Editing a nanobody against a Simkania cupin

The target was a cupin type-2 domain-containing protein from Simkania: MEKRFHFQAMEWEPIKNKLSIRQVDGKNITILNAQFEKGCLVERHQHANEQVSYVLKGCLKGTVGENEYLLKEGDAILIPPNIPHDWKALEDTITLEVFSPTREKPQFND

The starting nanobody, numbered sequentially along its chain: QVQLVESGGGLVQAGGSLRLSCAASGSISSFYVVGWYRQAPGKQRELVAAIIFFAGIDYADSVKGRFTLSRDNAKNTVYLQMNSLKPEDTAVYYCNVRRGGSYWGQGTQVTVSS

Predicted structure:
Amino acid sequence: MEKRFHFQAMEWEPIKNKLSIRQVDGKNITILNAQFEKGCLVERHQHANEQVSYVLKGCLKGTVGENEYLLKEGDAILIPPNIPHDWKALEDTITLEVFSPTREKPQFND
Amino acid sequence: QVQLVESGGGLVQAGGSLRLSCAASGSISSFYVVGWYRQAPGKQRELVAAIIFFAGIDYADSVKGRFTLSRDNAKNTVYLQMNSLKPEDTAVYYCNVRRGGSYWGQGTQVTVSS
Repeated sequence: MEKRFHFQAMEWEPIKNKLSIRQVDGKNITILNAQFEKGCLVERHQHANEQVSYVLKGCLKGTVGENEYLLKEGDAILIPPNIPHDWKALEDTITLEVFSPTREKPQFND
Repeated sequence: QVQLVESGGGLVQAGGSLRLSCAASGSISSFYVVGWYRQAPGKQRELVAAIIFFAGIDYADSVKGRFTLSRDNAKNTVYLQMNSLKPEDTAVYYCNVRRGGSYWGQGTQVTVSS
């Protein structure tokens, strides 16, 4: 069954200093908005999810693998699984982030 | 609702090691932030280390290189490996998970003697 959602009506959830998100999980993908305050650092890390980052507003600078990138409004980058990457917000920035596979299937031990 | 139970605290000599565990009653992998805070007597609670969804692991500067945060999603357990412990690390350590709301364990005491 399809589901409609309106990101603008969703509350931001802070996840670290200068970084907040609002997120929807599908069966196979996760999609979210990320809001970065100017100067926000996402330190070098990696994950098994394939990721697309699309800059909706603002500017990010960083490294994917061995290459440096400057992403401005309208730019997108595909980050393959397990490739290290880092970012710095050079101004207040909003992105659309897409991950596959989705983050979670809960496993509860009641 | 998720319940968090910390274990692994205790008394240890400076330079020693401890491994803290936090067992969750539900899936940890669904939370945006999973980690540890600590509160020493007379101080405010402070971040020690956190796994942040898509943004890696944050460590407090005072623990970088000495502490390692990890998790076992199959066991719904978060671990904090604490090496090269110093008296300044003496505190109650709290497990924390966040998504929409914040959930805390009751804390486990770590005491580092000289």

All structures and binding outcomes here came from computation, and none was measured.

The first mutant carried p.Phe53Tyr and p.Phe54Tyr in CDR2. Phe53 had packed against the target's Gln23, Thr30, Leu32, Phe99 and Arg103, and Phe54 against its Ile15, Leu19, Ile21, Leu32, Glu97 and Phe99. The predicted verdict was greatly reduced binding, so the starting design remained the baseline, the best so far. No reliable pose emerged, perhaps because the added hydroxyls suited this largely hydrophobic surface poorly.

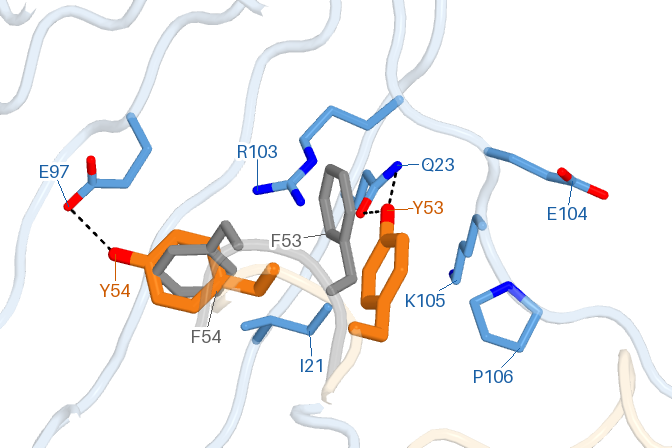
The p.Phe53Tyr and p.Phe54Tyr edits near target Ile21, Gln23, Glu97 and Arg103, with old side chains gray, new ones orange and target residues blue. Here and below, any dashes link polar atoms that lie close in one sampled model; the text follows the consensus of the predictions, so the two can differ.

Next came p.Tyr32Phe in CDR1 and p.Arg98Lys in CDR3. Tyr32 had rested on target Glu13, Ile15, Ile21 and Gln23, while Arg98 hydrogen-bonded to the backbone of target Ile15. With these edits, the complex was expected to be less stable. Its geometry was uncertain, but tyrosine's hydroxyl or arginine's longer reach may have mattered.

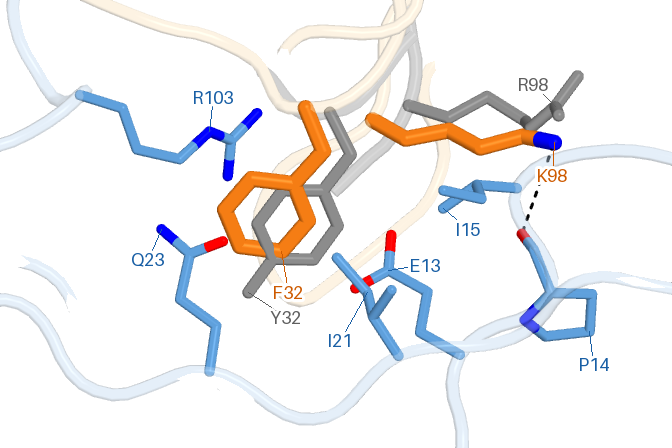
The p.Tyr32Phe and p.Arg98Lys edits beside target Glu13, Ile15, Ile21 and Gln23.

Another mutant combined p.Gly56Leu and p.Asp58Thr in CDR2. Gly56 had grazed target His45, and Asp58 sat near the similarly charged target Glu43. With both in place, predicted binding fell sharply, and the binder could not be placed reliably. Removing a repulsion should help in principle, so leucine may have crowded a spot suited to glycine.

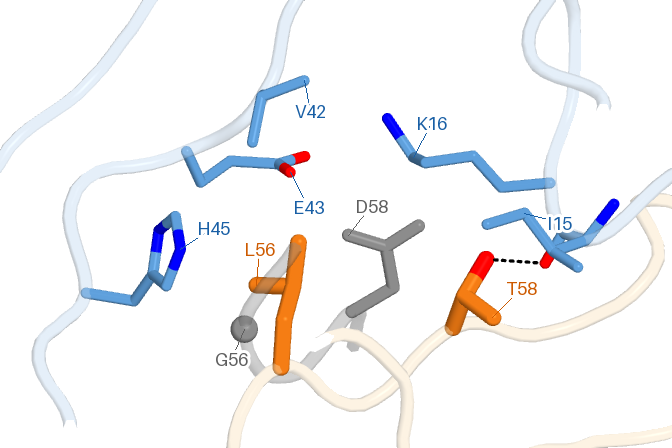
The p.Gly56Leu and p.Asp58Thr edits near target Val42, Glu43 and His45.

The edits p.Tyr32Leu and p.Phe54Asp replaced two rings that had both touched target Ile15 and Ile21. The model suggested affinity far below the baseline's and offered no dependable pose. Burying aspartate's charge among hydrophobic residues, near target Glu97, was probably costly.

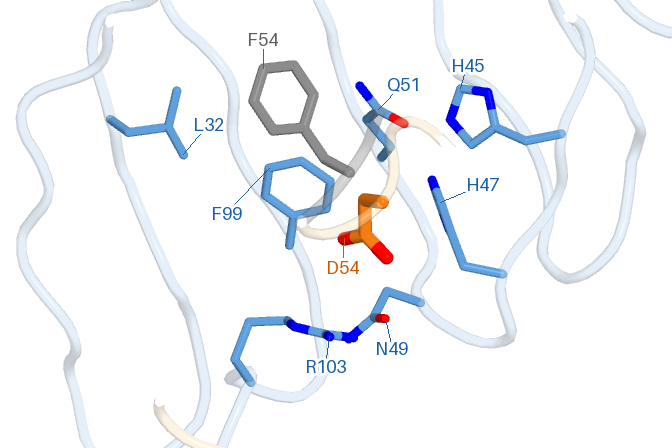
The p.Phe54Asp edit, overlaid on the baseline's pose, near target Leu32, His45 and Phe99.

Then p.Tyr32Pro was paired with p.Phe53Ile, changing two residues that shared a contact with target Gln23. Relative to the baseline, the predicted interaction was weaker, with no clear arrangement. Proline lacks tyrosine's broad face and may have distorted CDR1, though isoleucine's share was unknown.

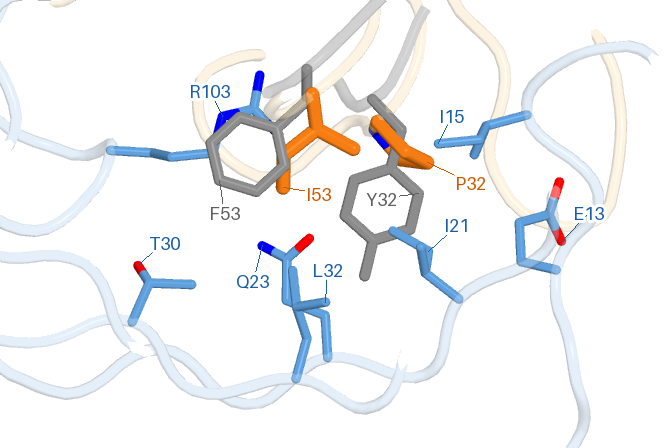
The p.Tyr32Pro and p.Phe53Ile edits near target Ile15, Ile21, Gln23 and Leu32.

The following mutant introduced p.Asp58Tyr and p.Arg99Tyr. Asp58 had lain near target Glu43, and Arg99 in CDR3 formed a salt bridge with target Asp25. The computed verdict was reduced binding, without a trustworthy pose. Losing the salt bridge plausibly outweighed any relief from repulsion.

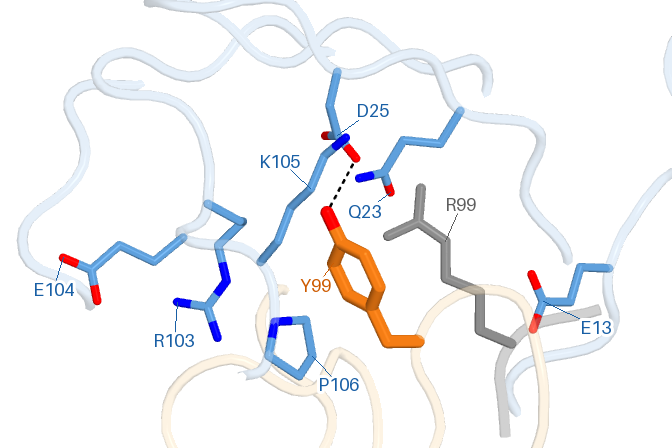
The p.Arg99Tyr edit near target Gln23, Asp25 and Arg103.

In CDR1, p.Gly26Trp and p.Ser27Gln changed residues with little hold: Gly26 had no consistent contact, and Ser27 brushed target Gln107. Given these edits, the complex was predicted to be about as stable as before, and the baseline stood. Trp26 lay against target Pro106 and Gln107, Gln27 skimmed target Glu104, and Arg99 gained a hydrogen bond to that glutamate's backbone. Phe53 lost contact with target Leu32, however, so gains and losses may have cancelled.

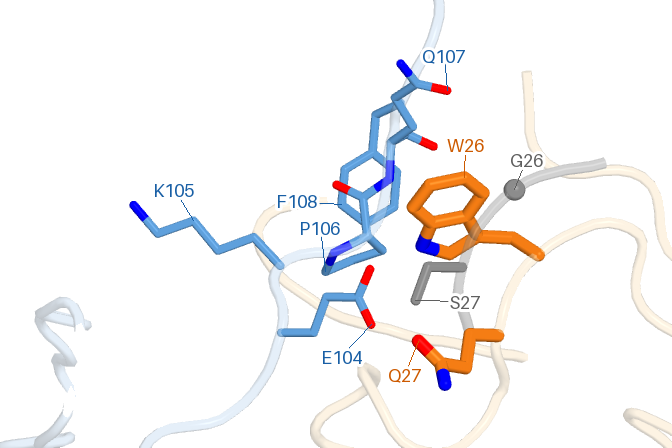
The p.Gly26Trp and p.Ser27Gln edits beside target Glu104, Pro106 and Gln107.

The same loop received p.Ser27Arg and p.Ser29His. Ser27 had scarcely reached target Gln107, while Ser29 hydrogen-bonded to target Glu104. With this pair in place, modelled binding rose, and the mutant became the baseline. Arg27 lightly touched target Lys105, while His29 packed against target Glu104 and Lys105 and made a backbone hydrogen bond with target Arg103. Histidine's broader, still polar side chain may have suited this charged loop, though neither edit was tested alone.

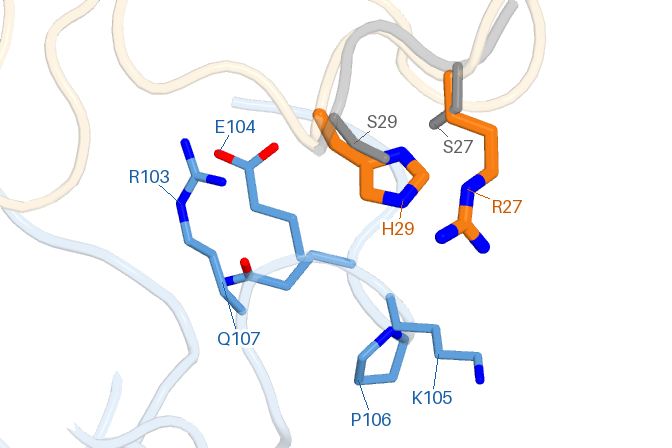
The p.Ser27Arg and p.Ser29His edits beside target Arg103, Glu104 and Lys105.

On this baseline came p.Phe31Gly in CDR1 and p.Ile57Met in CDR2. Phe31's backbone had hydrogen-bonded to target Arg103, and Ile57 only just met target Glu43. The model put affinity much lower than before, with no settled pose. Glycine retains the backbone groups, so the contacts did not explain this, though CDR1 may have become too flexible.

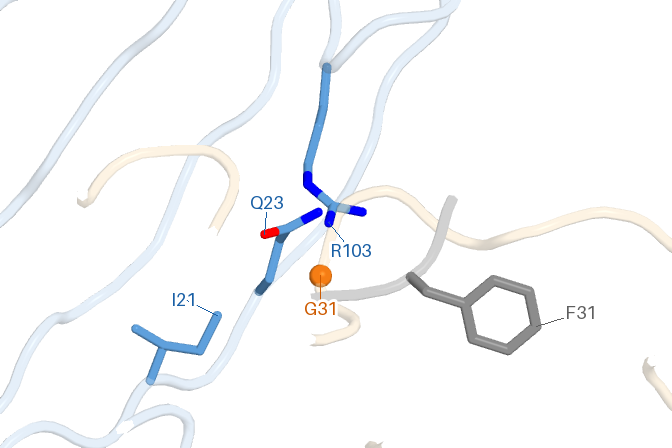
The p.Phe31Gly edit, overlaid on the baseline's pose, near target Ile21, Gln23 and Arg103.

The next mutant carried p.Val33Ile in CDR1 and p.Gly100Glu in CDR3. Val33 had leaned on target Ile15, and Gly100's backbone hydrogen-bonded to target Glu13. Against the baseline, the computed interaction was far weaker and its pose unreliable. The new glutamate may have repelled target Glu13, or either larger side chain may have lacked room.

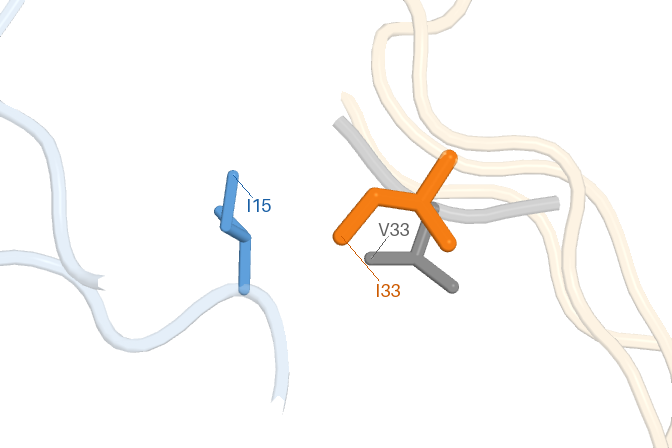
The p.Val33Ile edit beside target Ile15.

In CDR2, p.Ile52Arg accompanied p.Gly56Leu. Ile52 had packed against target Ile15 and Lys16, while Gly56 lay at the edge of target His45. The predicted verdict was much reduced binding, with no convincing placement. Arginine could have repelled target Lys16, but p.Gly56Leu had already appeared in a poor mutant and might have sufficed.

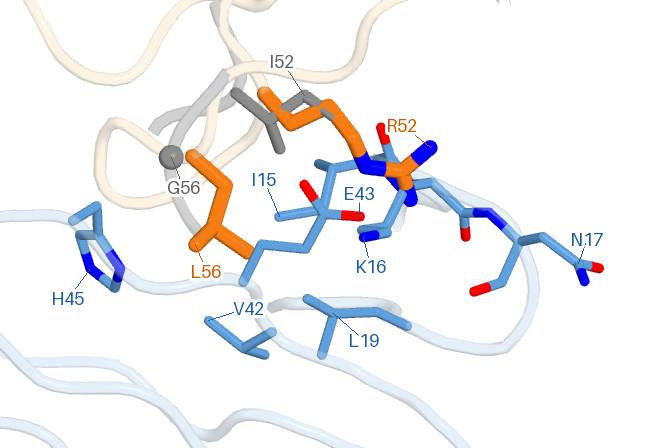
The p.Ile52Arg and p.Gly56Leu edits, overlaid on the baseline's pose, near target Ile15, Lys16 and His45.

Then p.Phe53Tyr returned with p.Arg99Val. Phe53 had been contacting target Leu32, Phe99 and Arg103, while Arg99 paired with target Asp25 despite the positive target Arg103 nearby. With these edits, the complex was expected to be far less stable. No firm pose resulted, and either the added hydroxyl or the lost salt bridge could have been responsible.

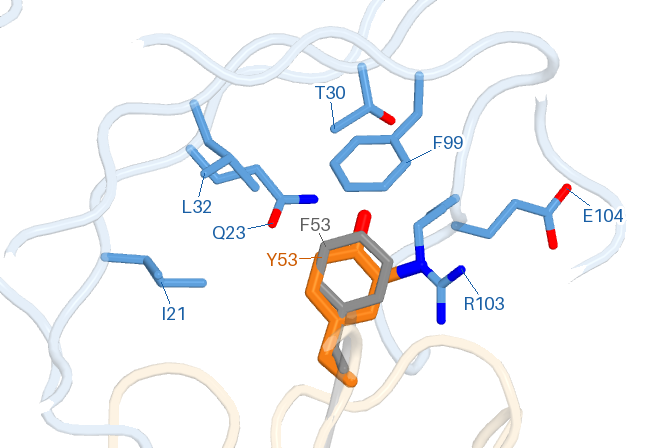
The p.Phe53Tyr edit near target Leu32, Phe99 and Arg103.

Another mutant joined p.His29Phe to p.Arg99Gly. His29 had engaged target Arg103, Glu104 and Lys105, and Arg99 held target Asp25. With both in place, predicted binding dropped steeply, leaving the pose unresolved. Stripping polar side chains from beside these charged residues was a likely cause.

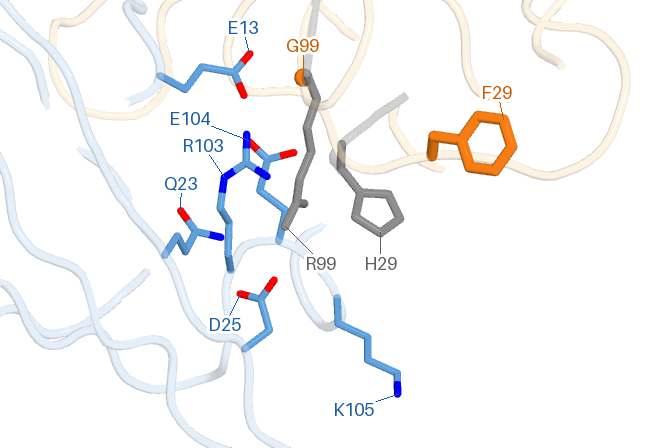
The p.His29Phe and p.Arg99Gly edits, overlaid on the baseline's pose, near target Asp25, Arg103 and Glu104.

In CDR3, p.Arg99Asn and p.Gly100Phe altered the partners of target Asp25 and Glu13, respectively. The model indicated far lower affinity and no credible pose. Neutral asparagine could not replace a salt bridge, and phenylalanine may have been too bulky for glycine's place.

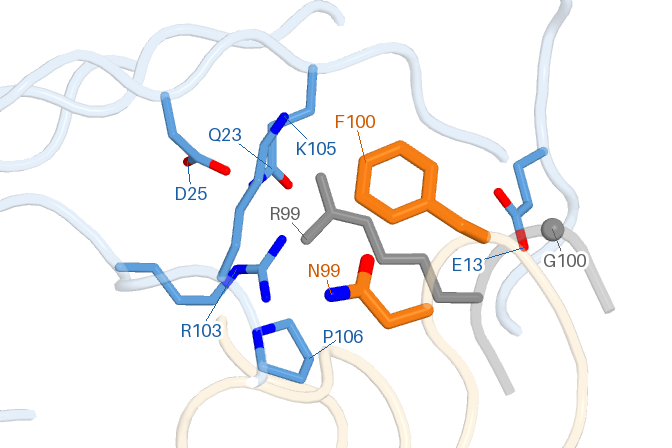
The p.Arg99Asn and p.Gly100Phe edits near target Glu13, Gln23 and Asp25.

The edits p.Tyr32Lys and p.Phe54Thr came next. Both original rings had rested on target Ile15 and Ile21, and Phe54 also on target Leu19 and Phe99. Relative to the baseline, the modelled interaction was much weaker, with no well-defined pose. Neither replacement was likely to cover this hydrophobic patch as the rings had.

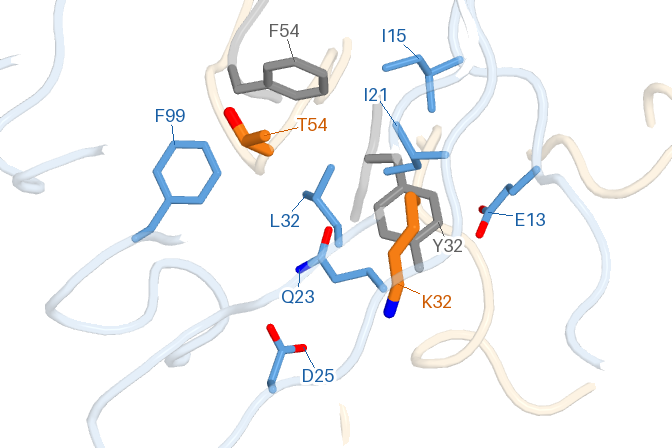
The p.Tyr32Lys and p.Phe54Thr edits near target Glu13, Ile15, Ile21 and Phe99.

In CDR2, p.Phe53Thr was combined with p.Ala55Trp. Phe53 had touched target Leu32, Phe99 and Arg103, and Ala55 only target Val42. The predicted verdict was greatly improved binding, and both edits were kept. Thr53 retained only target Arg103, but Trp55 packed against target Ile15, Leu19, Ala34, Phe36, Val42 and Glu97. Phe54 traded target Leu19 and Ile21 for target Thr30, Asn49 and Arg103. Tryptophan probably filled a hydrophobic pocket while the smaller threonine let the loop shift, although their contributions were not separated.

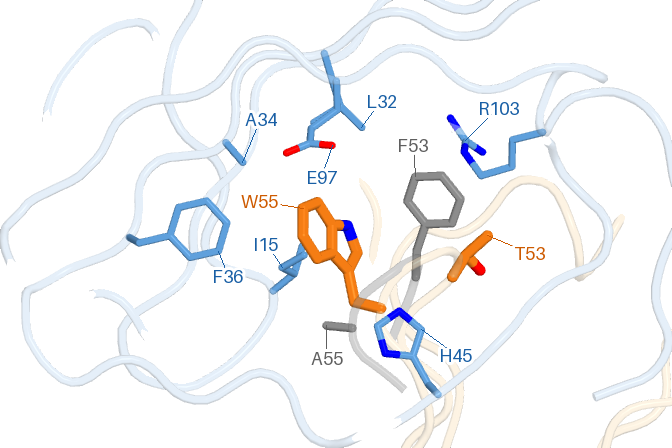
The p.Phe53Thr and p.Ala55Trp edits near target Ile15, Ala34, Phe36, Glu97 and Arg103.

This mutant was the best overall, carrying p.Ser27Arg, p.Ser29His, p.Phe53Thr and p.Ala55Trp. Its predicted binding far exceeded the starting design's, though confidence in its interface was only moderate.

Its sequence: QVQLVESGGGLVQAGGSLRLSCAASGRIHSFYVVGWYRQAPGKQRELVAAIITFWGIDYADSVKGRFTLSRDNAKNTVYLQMNSLKPEDTAVYYCNVRRGGSYWGQGTQVTVSS

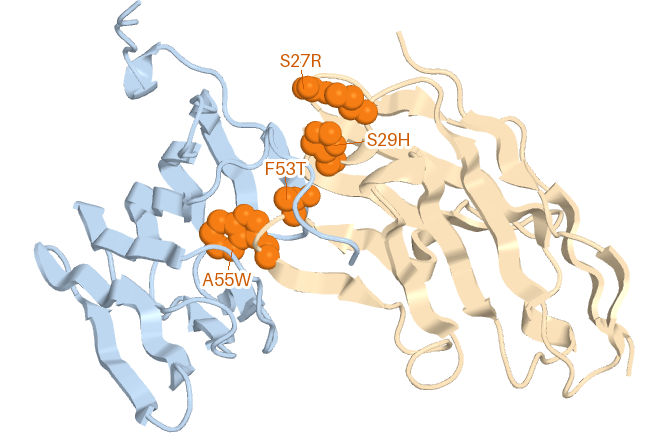
The final complex, with the target pale blue, the binder pale orange and side chains differing from the start as orange spheres.

For this target, the predictions favored aromatic side chains on the hydrophobic strands: binder Tyr32 over target Ile15 and Ile21, Phe54 against target Phe99, and Trp55 reaching target Leu19, Ala34 and Phe36. Alongside these, position 53 could be small, and hydrophobic Val33 and Ile52 flanked target Ile15.

Around that core, they favored polar and positive partners. In the final model, binder Arg27 and His29 engaged target Glu104, Arg99 formed salt bridges with target Asp25 and Glu104, and Arg98 bonded to the backbone of target Ile15. The changes to avoid, with the caution that all were tested in pairs, were replacing Tyr32, Phe54 or Arg99, putting tyrosine at 53, and enlarging Gly56 or Gly100.